A binder for this site on a DUF302 domain-containing protein from Chromatiales faced a mixed chemical problem. The surface combined strands, helices and loops, with greasy side chains lying beside polar ones and backbone groups available for hydrogen bonding. A small protein had to cover the former without leaving the latter buried and unpartnered.

The target sequence: MKKTLLLALGCLISFSAHAATTTVYEKSAKMSLPDAVAHMESALKSHKFHVVTEIPISKMLAKHKAEMGAKYNLNHLDGITGIVFCNGGIANGVSNKDPELLAACPLHLTIIEKDGMATALFVRPTVTAKGSAAEPVLAKLEHMVTAAIDAGMH

The starting design, a 69-residue minibinder with three helices: SISQRSVEAFVQHMIDITAVAAEAKGEENDREFQRKLFDKVIEYSGLPEEFRRRARRTFERRLDELFGN

Folding the sequences together gives this model.
């Protein structure tokens, strides 16, 4: 019993840390989802991004709860909101180096809420587009976004 | 140069984003809502004029297909 609990705890910590660190940048704060979204949009704007729209993903999923049945919200998230944003200089820089990466334009990040904790999630373009001629521009972009996330999620 | 494949991939991504946003906000039957979001992305992105023009044409064609035209 105690040995199994320690192994389970160790596995959960390792698994979460490895997944979040390699591909997805994440940062949590003790905030409601509406507050986290407002702070994030302000931080994006102050870091030279234009916010296009919010996507209330959890509200959309809730409209389909009956169809999903027992599969609905298995991880018990209290909210999910996407934020869509752009930077024209970055988009042009990416286009000049690797125009196929415009398929990932506009940019987006997601904020989830569970148990009074909001977590911002951003897929790292330096990982997903590794080997692209646009890597230096994507590194600058990723730094700008993660800086905005750090500023918004405190 | 800008390939049509790249334009179509961007437009498909825009269709997906604008459709999810429309459904989440109860606007799924208003193609003008999707068009307005597309216009904001184009305005904020600073993409080359030729890309923007081709993307807008392609986006409108894909909207016509989705709304049964």
């Amino acid at each position: 019993m105690k040995k199994t609990l320690l192994l389970a705890l160790g596995c959960l910590i390792s698994f979460s840390a490895h997944a979040a660190t390699t591909t997805v940048y994440e940062k949590s704060a003790k905030m409601s989802l509406p507050d986290a979204v407002a702070h994030m949009e302000s931080a994006l704007k102050s870091h030279k991004f234009h916010v296009v729209t919010e996507i209330p993903i959890s509200k959309m999923l809730a409209k389909h709860k009956a169809e999903m049945g027992a599969k609905y919200n298995l991880n018990h998230l209290d909210g999910i909101t996407g934020i869509v944003f752009c930077n024209g200089g970055i988009a042009n820089g990416v286009s000049n180096k690797d125009p196929e990466l415009l398929a990932a334009c506009p940019l987006h990040l997601t904020i989830i809420e569970k148990d009074g904790m909001a977590t911002a999630l951003f897929v790292r373009p330096t990982v997903t587009a590794k080997g692209s001629a646009a890597e230096p521009v994507l590194a600058k972009l990723e730094h700008m976004v993660t800086a905005a996330i750090d500023a918004g999620m405190h | 140069s800008i390939s049509q494949r790249s334009v179509e991939a961007f437009v498909q991504h825009m269709i997906d984003i604008t459709a999810v946003a429309a459904e989440a906000k109860g606007e799924e039957n208003d193609r003008e809502f999707q068009r307005k979001l597309f216009d904001k992305v184009i305005e904020y992105s600073g993409l080359p004029e030729e890309f923007r023009r081709r993307a807008r044409r392609t986006f409108e064609r894909r909207l016509d297909e989705l709304f049964g035209n």

All structures and binding outcomes here were computational estimates, and none was measured. Each mutant was built on the best design so far, the incumbent, and compared with it. Mutations always refer to the binder.

The first mutant, F10L, was predicted to be damaging. In helix 1, F10 had rested against the target's C105, and with leucine there the complex could not be modelled with confidence. The smaller, nonaromatic side chain may have filled that space poorly.

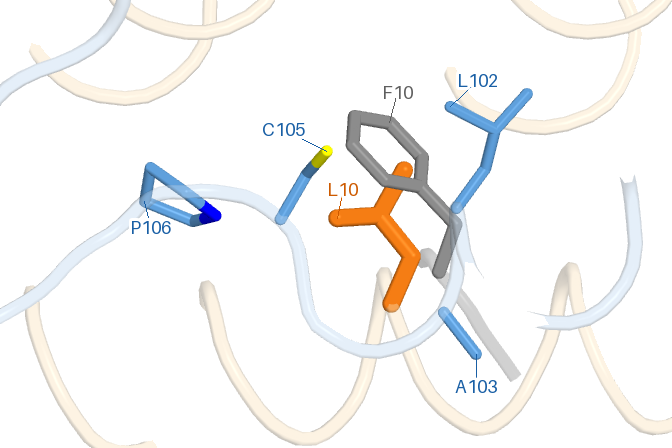
F10L beside target L102, A103, C105 and P106, with the old side chain gray, the new one orange and target residues blue. Only one of the repeated predictions is pictured each time, with dashes for its possible hydrogen bonds; the text counts only contacts that most of the models share.

With E23G/Y44L, computed binding went down. E23 in helix 1 had touched the target's M60 and hydrogen-bonded with K63 and H64. Y44 in helix 2 had covered target H50, V52 and C86 while making a backbone-to-backbone hydrogen bond with G88. Both side chains shrank, no reliable pose emerged, and the blame could not be divided.

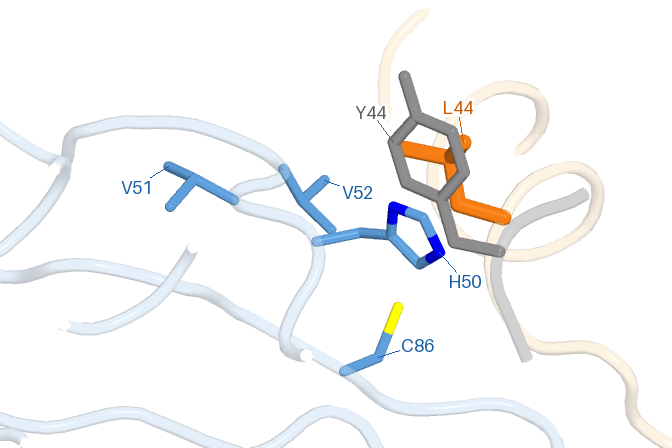
Y44L with target H50, V51, V52 and C86.

S1H/I17F left predicted binding about level, and the incumbent stayed. Position 1 went from grazing the target's P99 to having no steady partner. The ring of F17 kept isoleucine's contact with target P106 and also reached T53, I55 and V84, but the binder's M14 lost P106. Gain and loss may have cancelled.

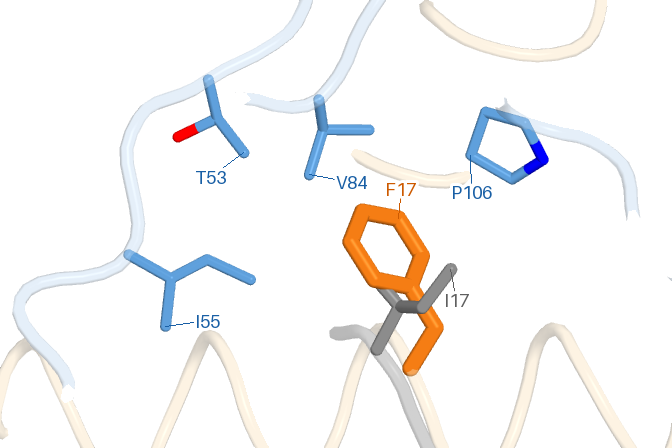
I17F among target T53, I55, V84 and P106.

E23T on its own was expected to hurt. Glutamate's contacts with target M60, K63 and H64 gave way to an uncertain placement. Threonine is short and branches near the backbone, so it plausibly lacked the reach and suited the helix less well.

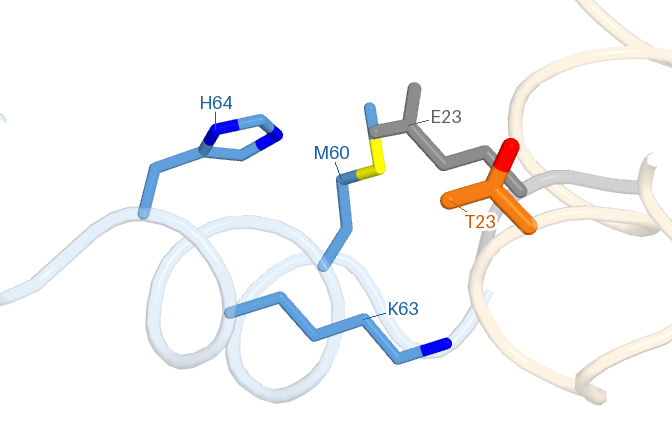
E23T near target M60, K63 and H64.

Computed binding also fell for M14K/E23Q, which had no trustworthy pose. Lysine put a charge where M14 had met the target's nonpolar P106, a likely cost. Glutamine kept E23's length but removed its charge near target H64, and either mutation could have been responsible.

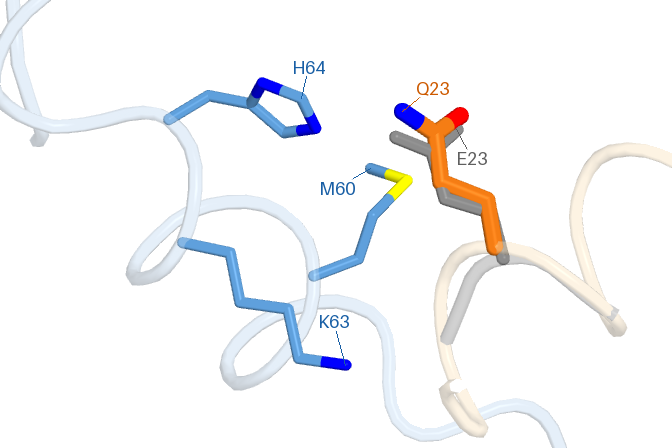
E23Q alongside target M60, K63 and H64.

F10I/K40L was predicted to be damaging, and its docking was unresolved. It removed the ring next to target C105, along with a helix 2 lysine that had lain against target V52 and hydrogen-bonded to its backbone. The result agreed with F10L, though leucine's inability to make that bond might also have mattered.

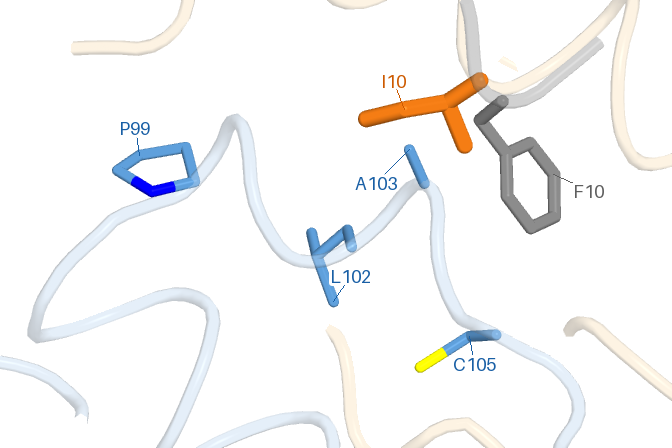
F10I with target P99, L102, A103 and C105.

For S1N/L37S, computed binding dropped and the model settled on no convincing arrangement. S1 had only brushed the target's P99, whereas L37 in helix 2 had leaned on T53. Losing that nonpolar cover to a small serine seemed the likelier cause, although it was not tested alone.

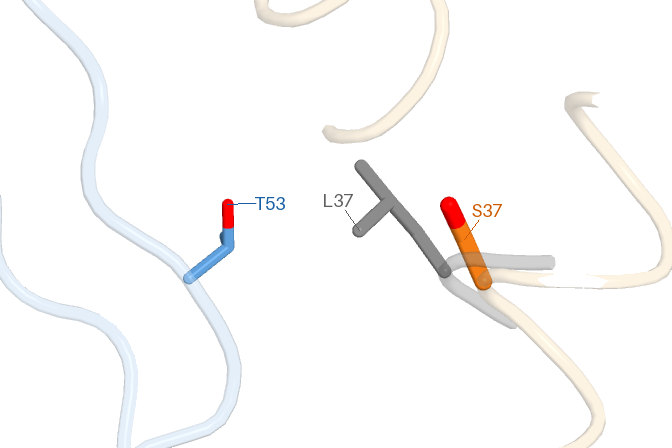
L37S next to target T53.

S6I/E23K was predicted to be tolerated, with too little change to replace the incumbent. Isoleucine firmed up serine's faint contact with target P99 and E100, while K23 merely skimmed M60, K63 and H64. One change may have offset the other, or a long, helix-friendly side chain may have been enough at 23. Glutamate's hydrogen bonds were evidently dispensable in this combination.

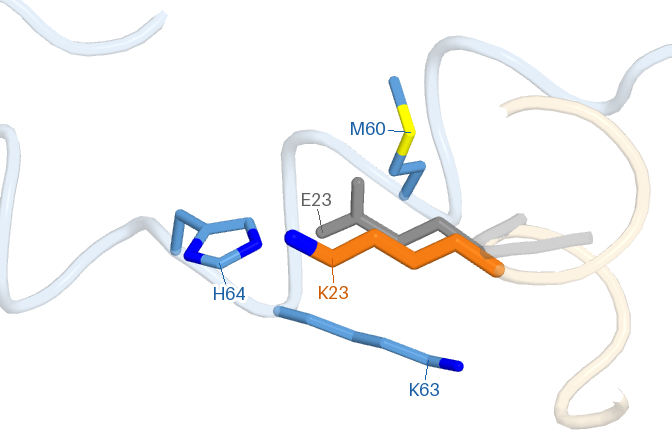
E23K facing target M60, K63 and H64.

The single mutation A24R was expected to hurt. Alanine's methyl group had sat against the target's P56, and arginine yielded no dependable pose. A long, charged side chain was probably too much for this close, nonpolar approach.

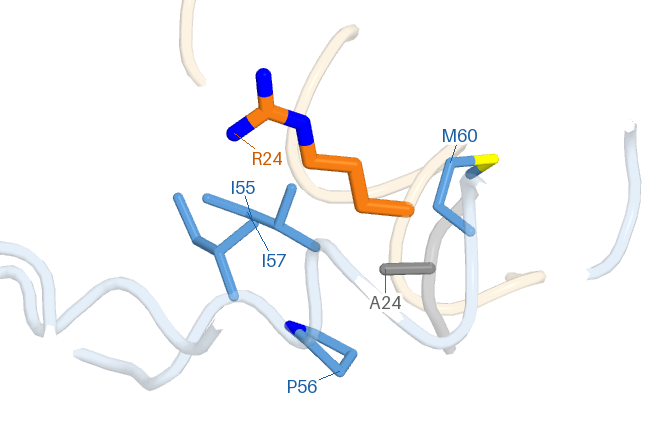
A24R beside target I55, P56, I57 and M60.

Y44N/G46H lowered computed binding and left the binder's position in doubt. Asparagine could hardly match tyrosine's coverage of target H50, V52 and C86. Histidine, meanwhile, added bulk in the loop after helix 2, where glycine had only grazed target G88 and N92. Either might have upset this end of the interface.

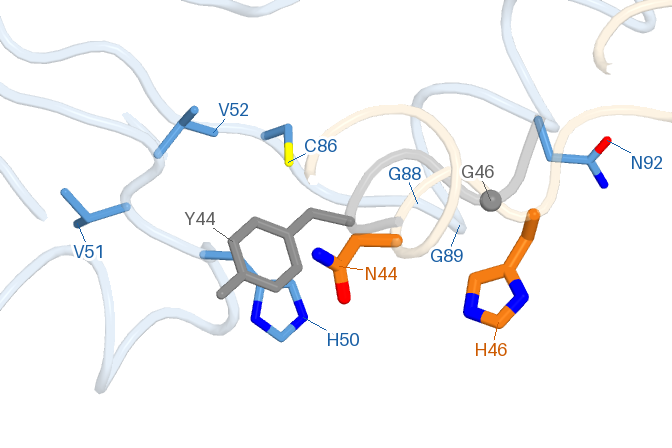
Y44N/G46H with target H50, V51, V52, C86, G88, G89 and N92.

H13N/K25L was predicted to be advantageous and became the incumbent. H13 had lain against target A103 and A104, whereas the compact amide of N13 hydrogen-bonded to the backbone of C105. L25 gave up lysine's hydrogen bonds to target T53 and the E54 backbone but stayed on P56, a natural partner for leucine. The gain belonged to the pair.

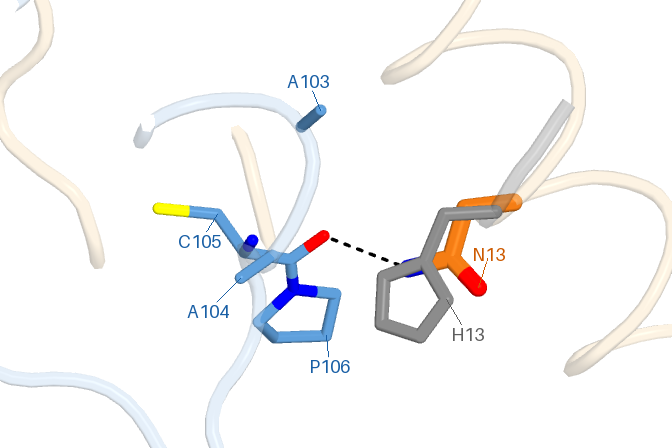
H13N near target A103, A104, C105 and P106.

V41L sent computed binding sharply down. Valine in helix 2 had nestled among the target's V52, C86 and P106, and leucine left no credible pose. The chemistry was nearly unchanged, which suggested a snug space with no room for a longer, differently branched side chain.

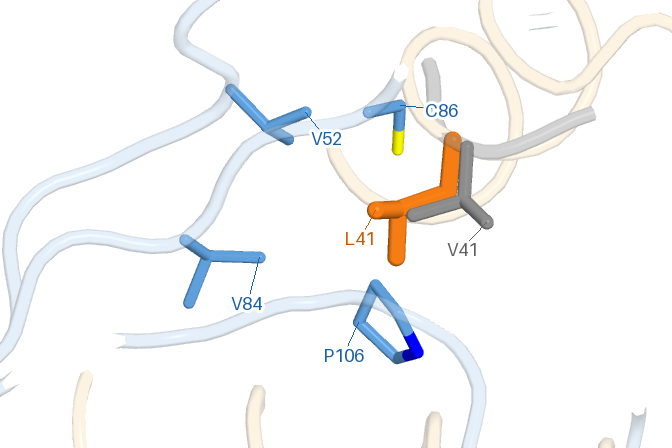
V41L among target V52, V84, C86 and P106.

V20L was expected to help, and it was carried forward. Valine in helix 1 had touched only the target's M60, while leucine reached I55 as well. The added nonpolar contact apparently outweighed the binder's P48 slipping off target S95. The same substitution thus had opposite predicted effects at 20 and 41.

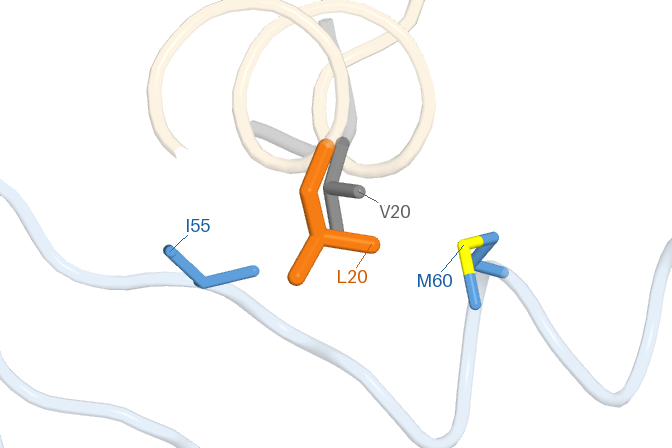
V20L with target I55 and M60.

A9L/Y44K was predicted to be severely damaging, and no confident complex formed. Leucine enlarged a helix 1 residue that had touched target A103. Lysine replaced the ring over target H50, V52 and C86 with a flexible, charged chain. Suspicion fell on position 44, since every mutant that removed this tyrosine had fared worse, though always with a second mutation.

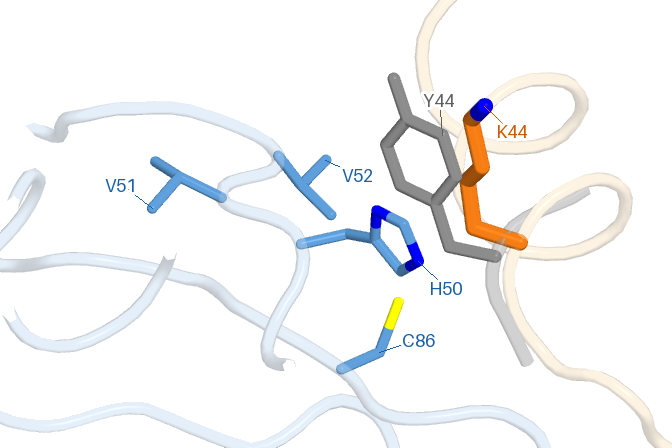
Y44K beside target H50, V51, V52 and C86.

Computed binding fell steeply with S6T/F51H. Position 6 stayed marginal, brushing target P99 and L102 instead of P99 and E100. In helix 3, F51 had pressed on target L102, but H51 found no lasting partner, and the binder's V41 also lost target C86. A smaller, more polar ring was plausibly a poor match for L102, although this was not isolated.

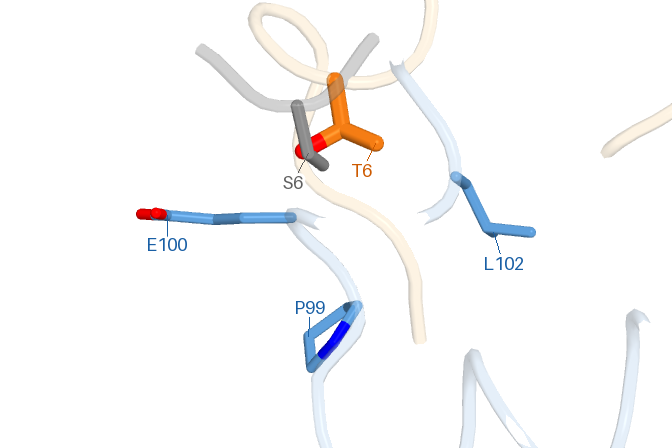
S6T near target P99, E100 and L102.

A9L/G46D raised computed binding and took over as the incumbent. L9 kept alanine's contact with target A103, and D46 settled against G88, which glycine had hardly touched. Elsewhere, binder A24 gained target I55 and P48 regained S95, while L47 lost L102, suggesting a small shift in seating. Neither mutation could claim sole credit, but A9L's presence here pointed further to Y44K as the earlier problem.

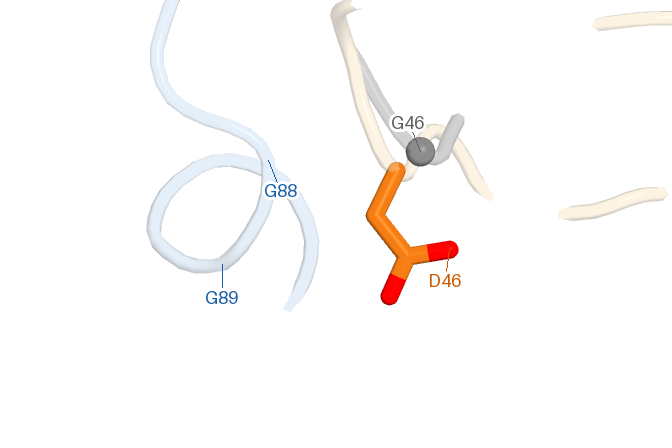
G46D next to target G88 and G89.

F10W/L20I was predicted to be advantageous, and both mutations were kept. Where phenylalanine had simply touched target C105, W10 hydrogen-bonded to the backbone at L102 and C105. Tryptophan retains a broad ring and adds an NH donor, which may have suited this spot. I20 held target M60 but let go of I55. Binder D46 gained contact with target G89 and hydrogen bonds to the I90 and A91 backbone, while binder S3 lost its bond to E100 and L9 left A103. With so much shifting, the benefit could not be assigned to one residue.

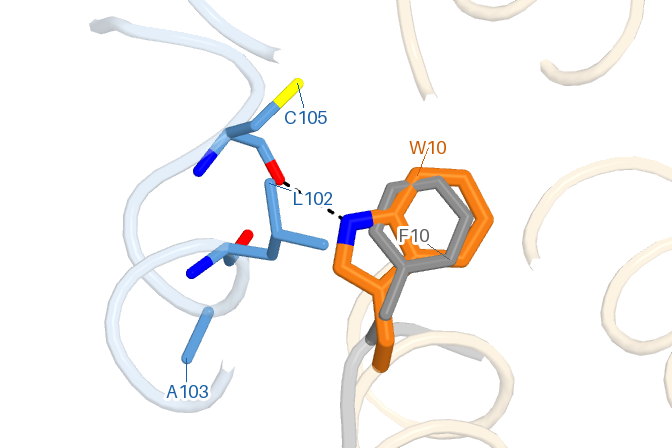
F10W with target L102, A103 and C105.

L25F/P48S was expected to hurt badly, and its pose was uncertain. Phenylalanine brought a bulky ring to leucine's place on target P56, and serine replaced the loop proline that had touched target S95. Crowding or a looser loop were both possible, and the old contacts did not settle which.

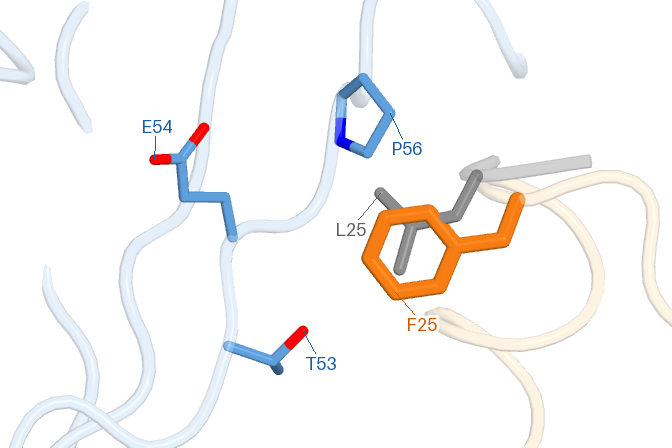
L25F near target T53, E54 and P56.

The best design overall was therefore the incumbent after F10W/L20I, carrying A9L/F10W/H13N/V20I/K25L/G46D relative to the start. Its predicted binding was far better than the starting design's, and its interface was modelled with confidence.

The final sequence: SISQRSVELWVQNMIDITAIAAEALGEENDREFQRKLFDKVIEYSDLPEEFRRRARRTFERRLDELFGN

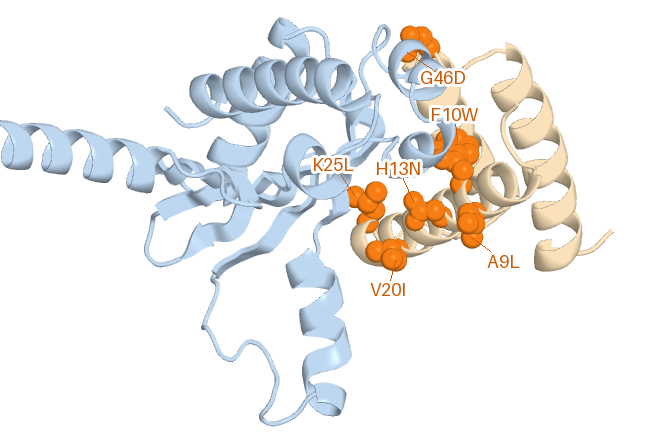
The final complex, with the target pale blue, the binder pale orange and side chains that differ from the start as orange spheres.

For this target, the predictions favored closely fitted nonpolar contacts supported by hydrogen bonds to its backbone. On helix 1, that meant a large aromatic at 10, with tryptophan bonding at target L102 and C105, and methionine at 14 against P106. It also meant leucine or isoleucine at 20 on target M60, alanines at 21 and 24 by I55 and P56, a long side chain such as glutamate at 23 near H64, and leucine at 25. Helix 2 did best with leucine at 37 on target T53, lysine at 40 along V52, valine at 41 and tyrosine at 44 over H50, V52 and C86. Beyond it, the favored design had aspartate at 46, whose carboxylate suited the target backbone from I90 to N92, with L47, P48 and F51 covering target A91, S95 and L102.

The clearest things to avoid, each predicted to hurt on its own, were leucine at 10 or 41, threonine at 23 and arginine at 24. Paired mutations also argued, less directly, against removing the rings at 44 and 51 or putting lysine at 14 or serine at 37.